The target was a putative limonene-1,2-epoxide hydrolase from Frankia. Its site was a largely hydrophobic surface formed by helices, a strand and neighbouring loops, with a few charged and polar side chains among them.

The target sequence: MSDKHELLVSQFLDRLVERDYDAAASYVAADARYHVSAWQPAVVGRPAIRAEFDRQAALYSAFQYELVTVASTDTVVFTERLDSLTMGGRSVVLHWCGVFTFDADGLISVIRDYYDIKELEQALAPA

The starting design, a 72-residue minibinder: SLEDRPLTKEEQDEVVEIIFEYPDAVSALMNYQLSGDEDIVDYVVDIIRPNFKGSPDMKKQLKSYVKYLFPR

At the start, binder Phe20, in helix 1, lay against target Leu59, Met87, Gly88 and Leu124. From binder helix 2, Pro23 and Val26 met target Leu124, while Met30 met target Ile117 and Leu120. Near the binder's C-terminus, Tyr68 and Leu69 in helix 4, followed by Phe70 and Pro71 in a loop, gathered around target Arg55 and Leu59.

Each step mutated the binder that stood best at the time, called the current lead. All structures and changes in binding described here were predicted by computation, and none was measured.

With Gln33→Lys, the modelled complex seemed far more loosely bound than that of the starting design. Binder Gln33, in helix 2, had only grazed target Gln40, yet the variant could not be placed reliably on the target. Lysine replaced a neutral amide, able both to donate and to accept hydrogen bonds, with a longer, positively charged donor. That may have suited the spot poorly, though so light a contact did not explain the size of the loss.

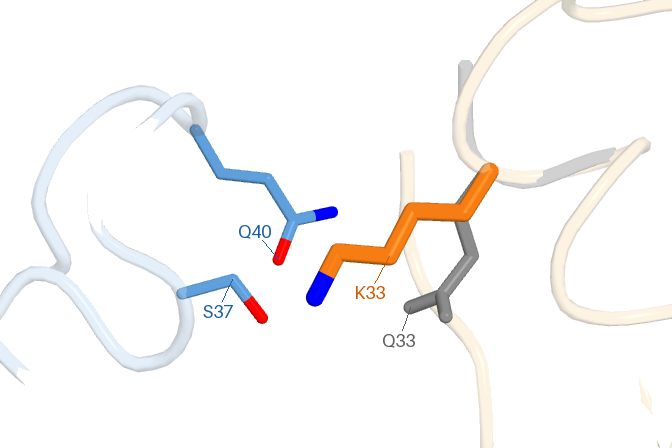
Gln33→Lys is laid onto the earlier design's pose, with the old side chain in gray, the new one in orange, and target Ser37 and Gln40 in blue. Throughout, dashed lines are the polar contacts of just the one model drawn; the text follows the consensus of the predictions, so the two can differ.

As a variant of the current lead, Val16→Gln + Pro71→Asn was predicted to be a much weaker binder. Val16, in helix 1, had brushed target Ala58, Leu59 and Gly88, and Pro71 had rested on target Arg55. Both mutations put polar amides where nonpolar side chains had been, and no convincing binding arrangement remained. Either could have been responsible.

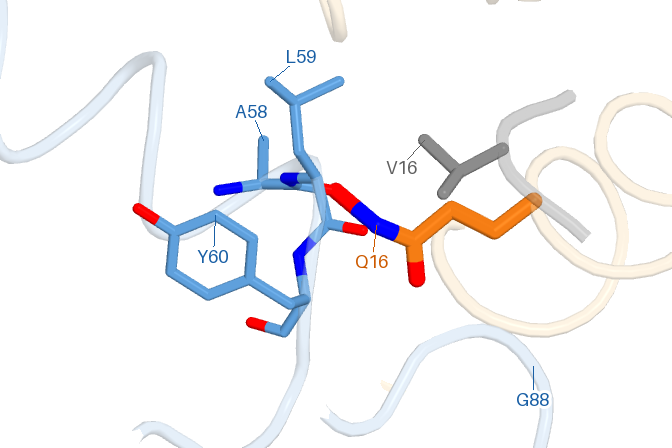
Val16→Gln is shown beside target Ala58, Leu59, Tyr60 and Gly88.

Per the model, Phe20→Tyr + Met30→Val probably impaired recognition of the target severely. The binder's position became uncertain, so no new contacts could be read. Tyrosine added a hydroxyl to the ring lying against target Leu59 and Met87, while the short, branched valine may have failed to reach target Ile117 and Leu120 as methionine had. This step could not separate the two effects.

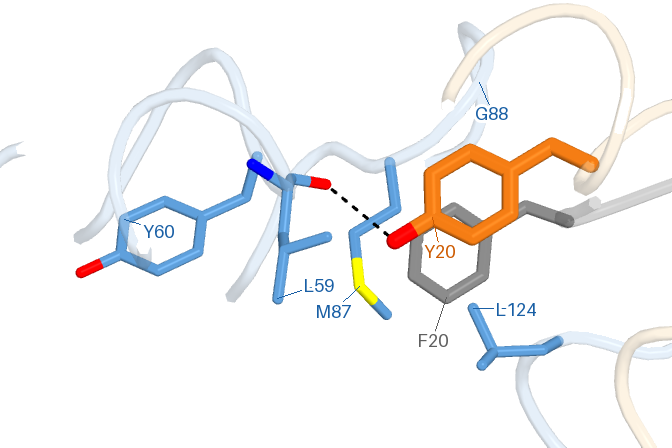
Phe20→Tyr is shown among target Leu59, Tyr60, Met87, Gly88 and Leu124.

Following Leu2→Glu, the binder was expected to hold the target about as tightly as the current lead. Position 2, in the binder's N-terminal loop, made no lasting contact with the target as either residue, which probably explains why exchanging a hydrophobic side chain for an acidic one mattered so little. The mutation was not kept.

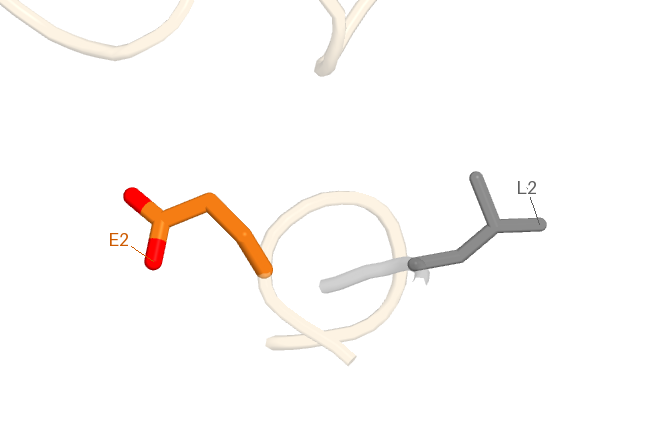
Leu2→Glu is shown with the old binder laid onto the new pose and no target residue close enough to draw.

The Phe20→Leu variant, modelled with the target, was seemingly a far weaker binder. It had no well-defined place on the site. Leucine is hydrophobic too, but it lacks the broad, flat ring that had spanned target Leu59, Met87, Gly88 and Leu124. Because this mutation came alone, it suggested that position 20 needed size and shape as well as a nonpolar surface.

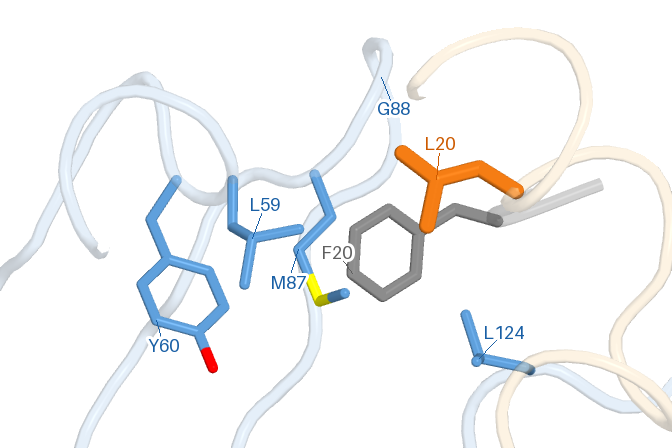
Phe20→Leu is shown with target Leu59, Tyr60, Met87, Gly88 and Leu124.

The computed effect of Tyr68→Glu on binding was strongly detrimental. Binder Tyr68 had both leaned on target Arg55 and hydrogen-bonded to its backbone. A glutamate near an arginine might look like a ready salt bridge, but no dependable complex emerged. The shorter, charged side chain probably supplied neither the ring's packing surface nor a hydrogen-bond donor in place of the hydroxyl.

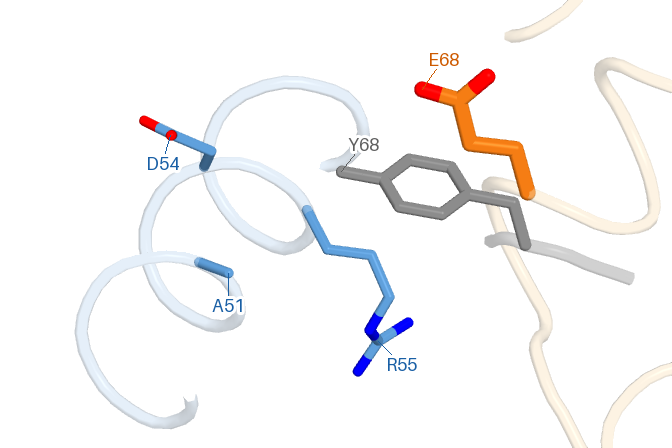
Tyr68→Glu is shown next to target Ala51, Asp54 and Arg55.

With Glu17→Met + Tyr68→Phe, the predicted complex appeared much looser. Glu17, in helix 1, had made only glancing contact with target Gly88, and the variant's contacts could not be assigned. Phenylalanine kept the ring at position 68 but removed the hydroxyl, so loss of the hydrogen bond to the target's Arg55 backbone was a plausible cause. A contribution from the methionine could not be excluded.

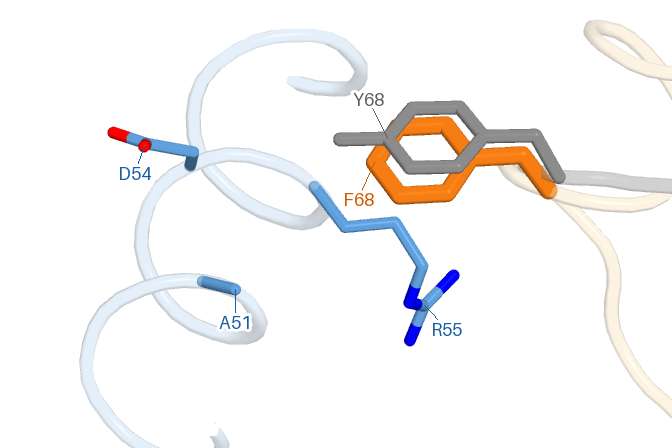
Tyr68→Phe is shown with target Ala51, Asp54 and Arg55.

Compared with the current lead, Leu34→Ala + Phe70→Arg was a far weaker binder in the prediction. Leu34, in helix 2, had just reached target Trp39, while Phe70 had pressed against target Leu59. Afterwards the binder had no clear docking position. Shortening the first side chain removed nonpolar surface, and arginine brought a charge to a hydrophobic contact, so both may have been costly.

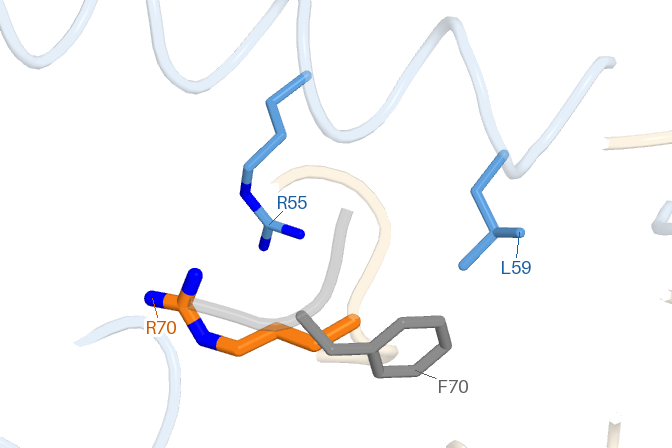
Phe70→Arg is shown near target Arg55 and Leu59.

According to the model, Leu69→Trp probably did great harm to recognition. Binder Leu69 had nestled against target Leu59 while its own backbone hydrogen-bonded to target Arg55. The variant yielded no trustworthy arrangement. A backbone bond does not require any particular side chain, but the bulky indole may have kept this segment from approaching closely enough to form it.

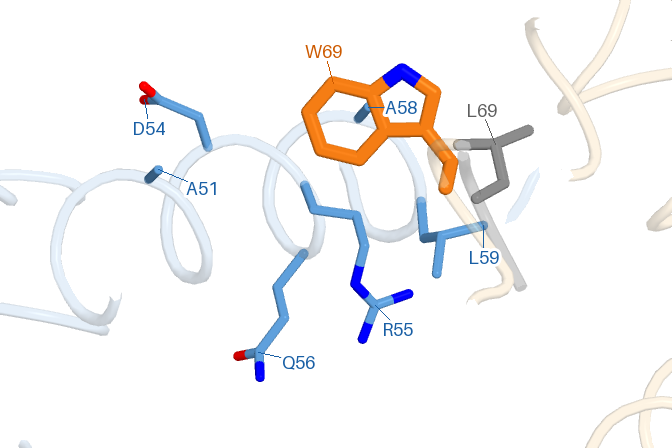
Leu69→Trp is laid onto the earlier design's pose, near target residues including Arg55, Ala58 and Leu59.

After Tyr68→Thr, the binder was predicted to bind less tightly, a plain loss but a smaller one than with glutamate. Thr68 only skimmed target Arg55, and the hydrogen bond to that residue's backbone was gone. Threonine has a hydroxyl, but carries it close to the main chain. Tyrosine's value therefore seemed to lie in its reach and packing surface as well as its polar tip.

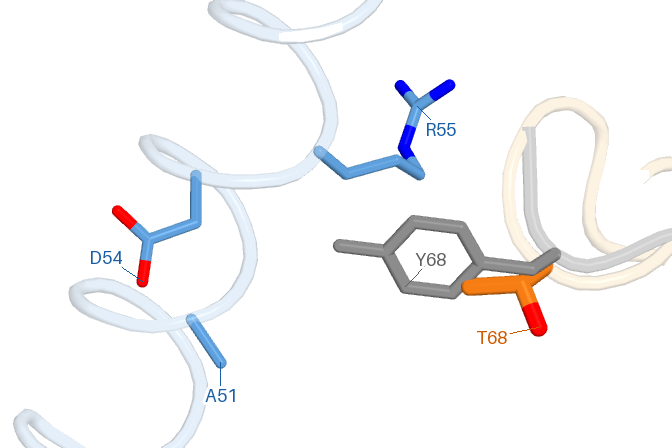
Tyr68→Thr is shown beside target Ala51, Asp54 and Arg55.

Modelled in complex with the target, the Asp24→Arg + Phe70→Asp variant looked like a much poorer binder. Its placement was unresolved. Asp24, in helix 2, had no persistent target contact, whereas Phe70 had covered target Leu59, where a carboxylate would be costly to shield from water. That made position 70 the likelier cause, although the charge reversal at 24 was not tested alone.

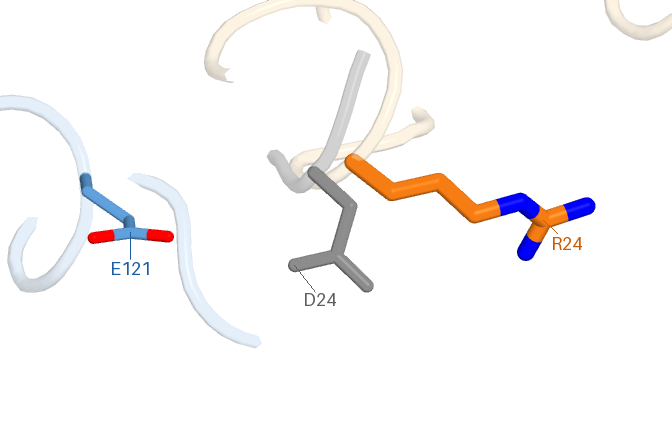
Asp24→Arg is laid onto the earlier design's pose, with target Glu121 drawn.

The predicted effect of Leu34→Ile + Leu69→Ala on binding was highly unfavorable. Isoleucine shifted the branching of a side chain at the fringe of target Trp39, and alanine removed most of the one that had met target Leu59. No reliable complex was found. Together with the tryptophan result, this hinted that position 69 suited a medium-sized side chain, though the paired mutation left that unproven.

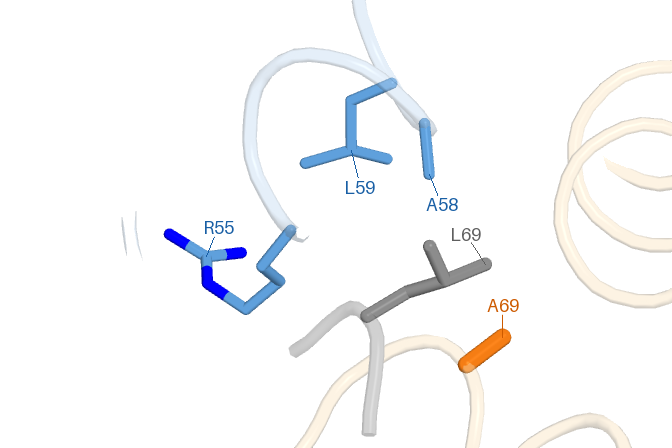
Leu69→Ala is laid onto the earlier design's pose beside target Arg55, Ala58 and Leu59.

With Ser27→Arg + Leu34→Phe, the modelled complex seemed more tightly bound, and both helix 2 mutations passed into the current lead. Where Leu34 had scarcely reached target Trp39, Phe34 packed against both Trp39 and Ile117. Ser27 had lightly touched target Glu121, but Arg27 formed no stable contact despite its complementary charge. The contacts thus pointed to the larger ring filling a hydrophobic patch, though neither mutation was isolated.

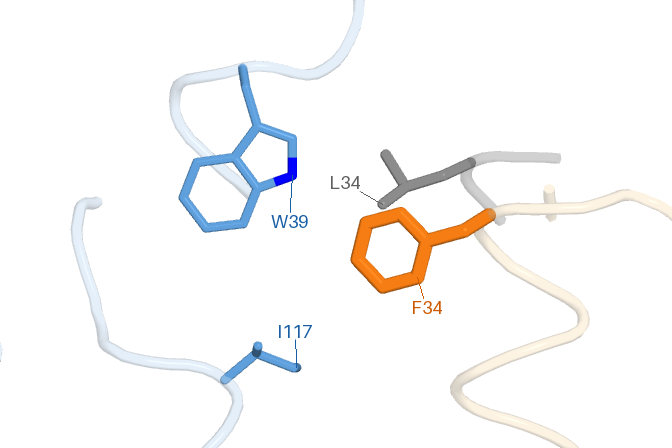
Leu34→Phe is shown with target Trp39 and Ile117.

As a variant of this new lead, Val15→Ile + Val44→Ala was predicted to be about equally effective. Neither position, in helices 1 and 3 respectively, engaged the target consistently before or after. Elsewhere, binder Gln33 gained a hydrogen bond from its backbone to target Gln40 and binder Leu69 gained packing with target Ala58, while binder Val26 lost its contact with target Leu124. These shifts brought no net benefit, and the pair was dropped.

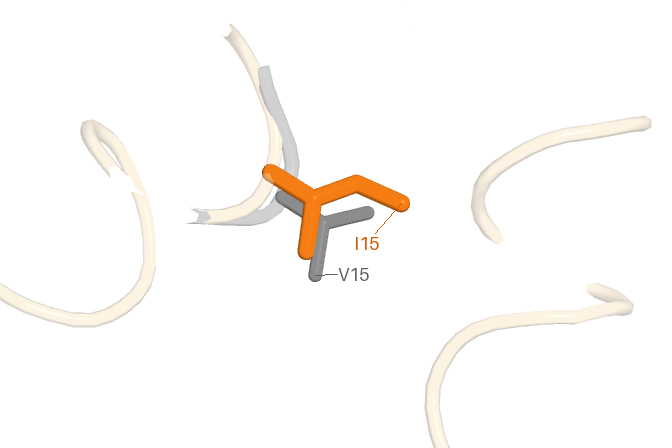
Val15→Ile is shown with no target residue near enough to draw.

Per the model, Phe20→Tyr probably enhanced recognition of the target, and it joined the current lead. The ring still lay on target Met87 and Gly88, and although it no longer packed against Leu59 or Leu124, the residue now hydrogen-bonded to the Leu59 backbone. Binder Val26 and Arg27 also settled against target Ala125, with Arg27 bonding to its backbone, while binder Pro23 lost contact with target Pro126.

The hydroxyl seemed to satisfy a main-chain group within an otherwise hydrophobic patch. The same mutation had fared badly alongside Met30→Val, which cast suspicion on the valine. However, the lead had since acquired Arg27 and Phe34, so the changed background could also have mattered.

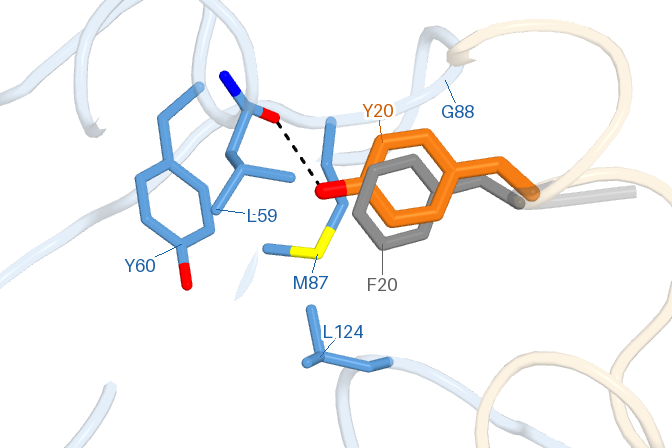
Phe20→Tyr is shown against target Leu59, Tyr60, Met87, Gly88 and Leu124.

Following Tyr68→Arg + Phe70→Trp, the binder was expected to bind far less tightly than the current lead. No credible arrangement replaced the old contacts with target Arg55 and Leu59. Arginine at 68 may have been repelled by the target's arginine, and tryptophan at 70, though still aromatic, may have been too large for the space beside Leu59.

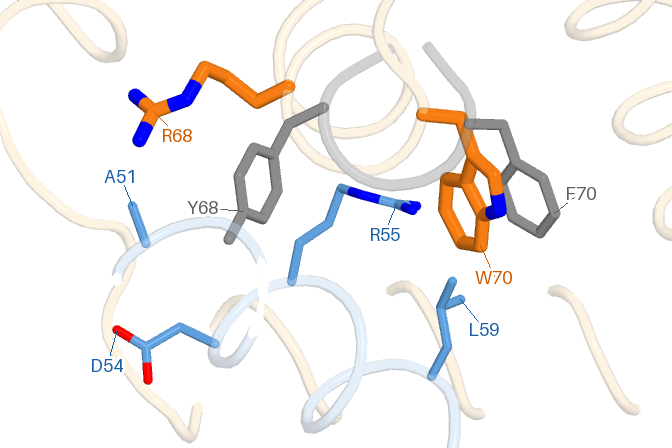
Tyr68→Arg + Phe70→Trp is laid onto the earlier design's pose, with target Ala51, Asp54, Arg55 and Leu59.

The Phe70→Met + Arg72→Phe variant, once modelled, was seemingly a much weaker binder. Phe70 had sat on target Leu59 and the terminal Arg72 had brushed target Gln40, but the variant could not be positioned with any certainty. Flexible methionine may have been a poor substitute for a rigid ring, or phenylalanine may have been ill suited to the polar surroundings of the chain's end.

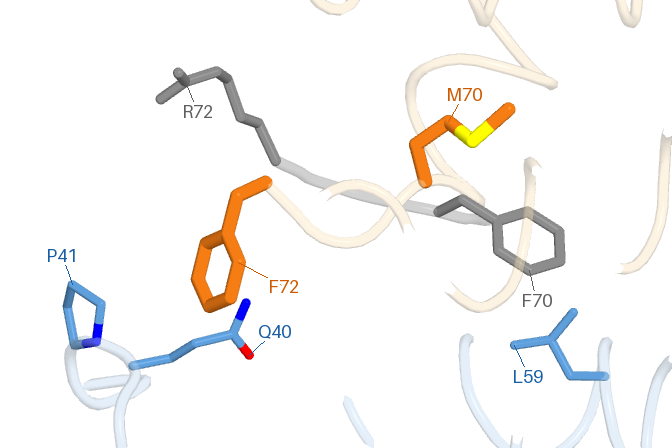
Phe70→Met + Arg72→Phe is laid onto the earlier design's pose near target Gln40, Pro41 and Leu59.

The computed effect of Pro71→Ala on binding was detrimental, and the current lead stayed as it was. Pro71 had rested against target Arg55, whereas Ala71 kept no regular contact, and binder Gln33 also lost its hydrogen bond to target Gln40. Proline offers a small nonpolar ring and restricts the backbone, so it may have both packed against the target and steadied the loop.

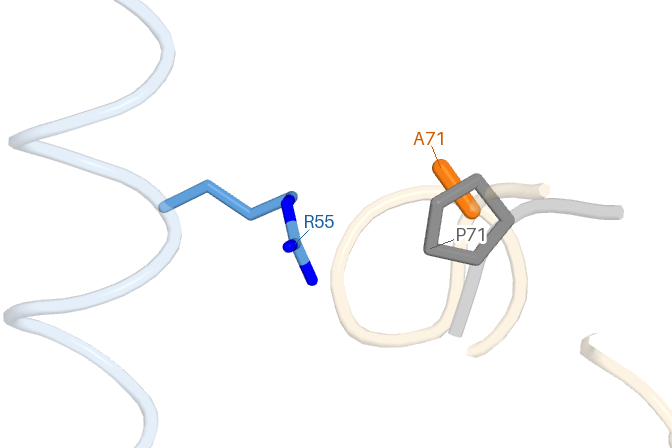
Pro71→Ala is shown beside target Arg55.

The best design overall carried Phe20→Tyr + Ser27→Arg + Leu34→Phe. It was predicted to bind far better than the starting design, and its interface was modelled with confidence.

Its sequence: SLEDRPLTKEEQDEVVEIIYEYPDAVRALMNYQFSGDEDIVDYVVDIIRPNFKGSPDMKKQLKSYVKYLFPR

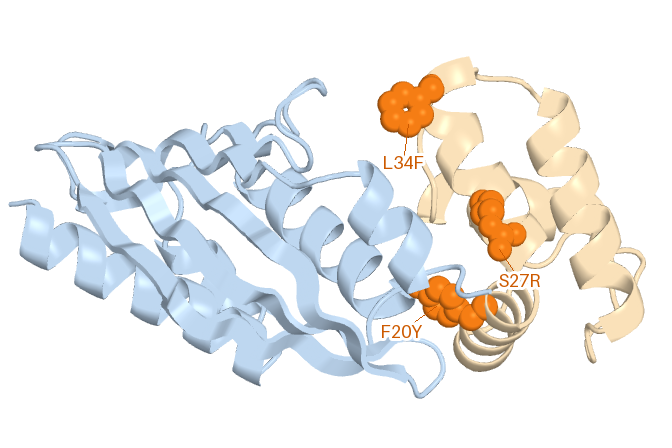
The whole final complex is shown with the target in pale blue, the binder in pale orange, and the side chains that differ from the start as orange spheres.

Taken together, the predictions favored closely fitted hydrophobic contacts reinforced by hydrogen bonds to the target's backbone. At binder position 20 they favored an aromatic ring, best of all tyrosine, lying on target Met87 and Gly88 and bonding to the Leu59 backbone. In helix 2, the best design placed Pro23 and Val26 against the target's Leu124–Ala125 stretch, the long Met30 across target Ile117, Leu120 and Glu121, and the neutral Gln33 in a hydrogen bond with target Gln40. Arg27 and Phe34 were favored as a pair, the first finally contacting target Glu121 and Ala125, the second target Ile117.

Around target Arg55 and Leu59, the predictions favored leaving the binder as it began, with a hydroxyl-bearing ring at 68, a medium aliphatic side chain at 69, phenylalanine at 70 and proline at 71. Every variant that altered this segment lost ground, although position 70 was only ever changed with a partner. The clearest things to avoid were lysine at 33, leucine at 20, glutamate or threonine at 68, tryptophan at 69 and alanine at 71. The mutations tried away from the interface, at 2, 15 and 44, left predicted binding about the same.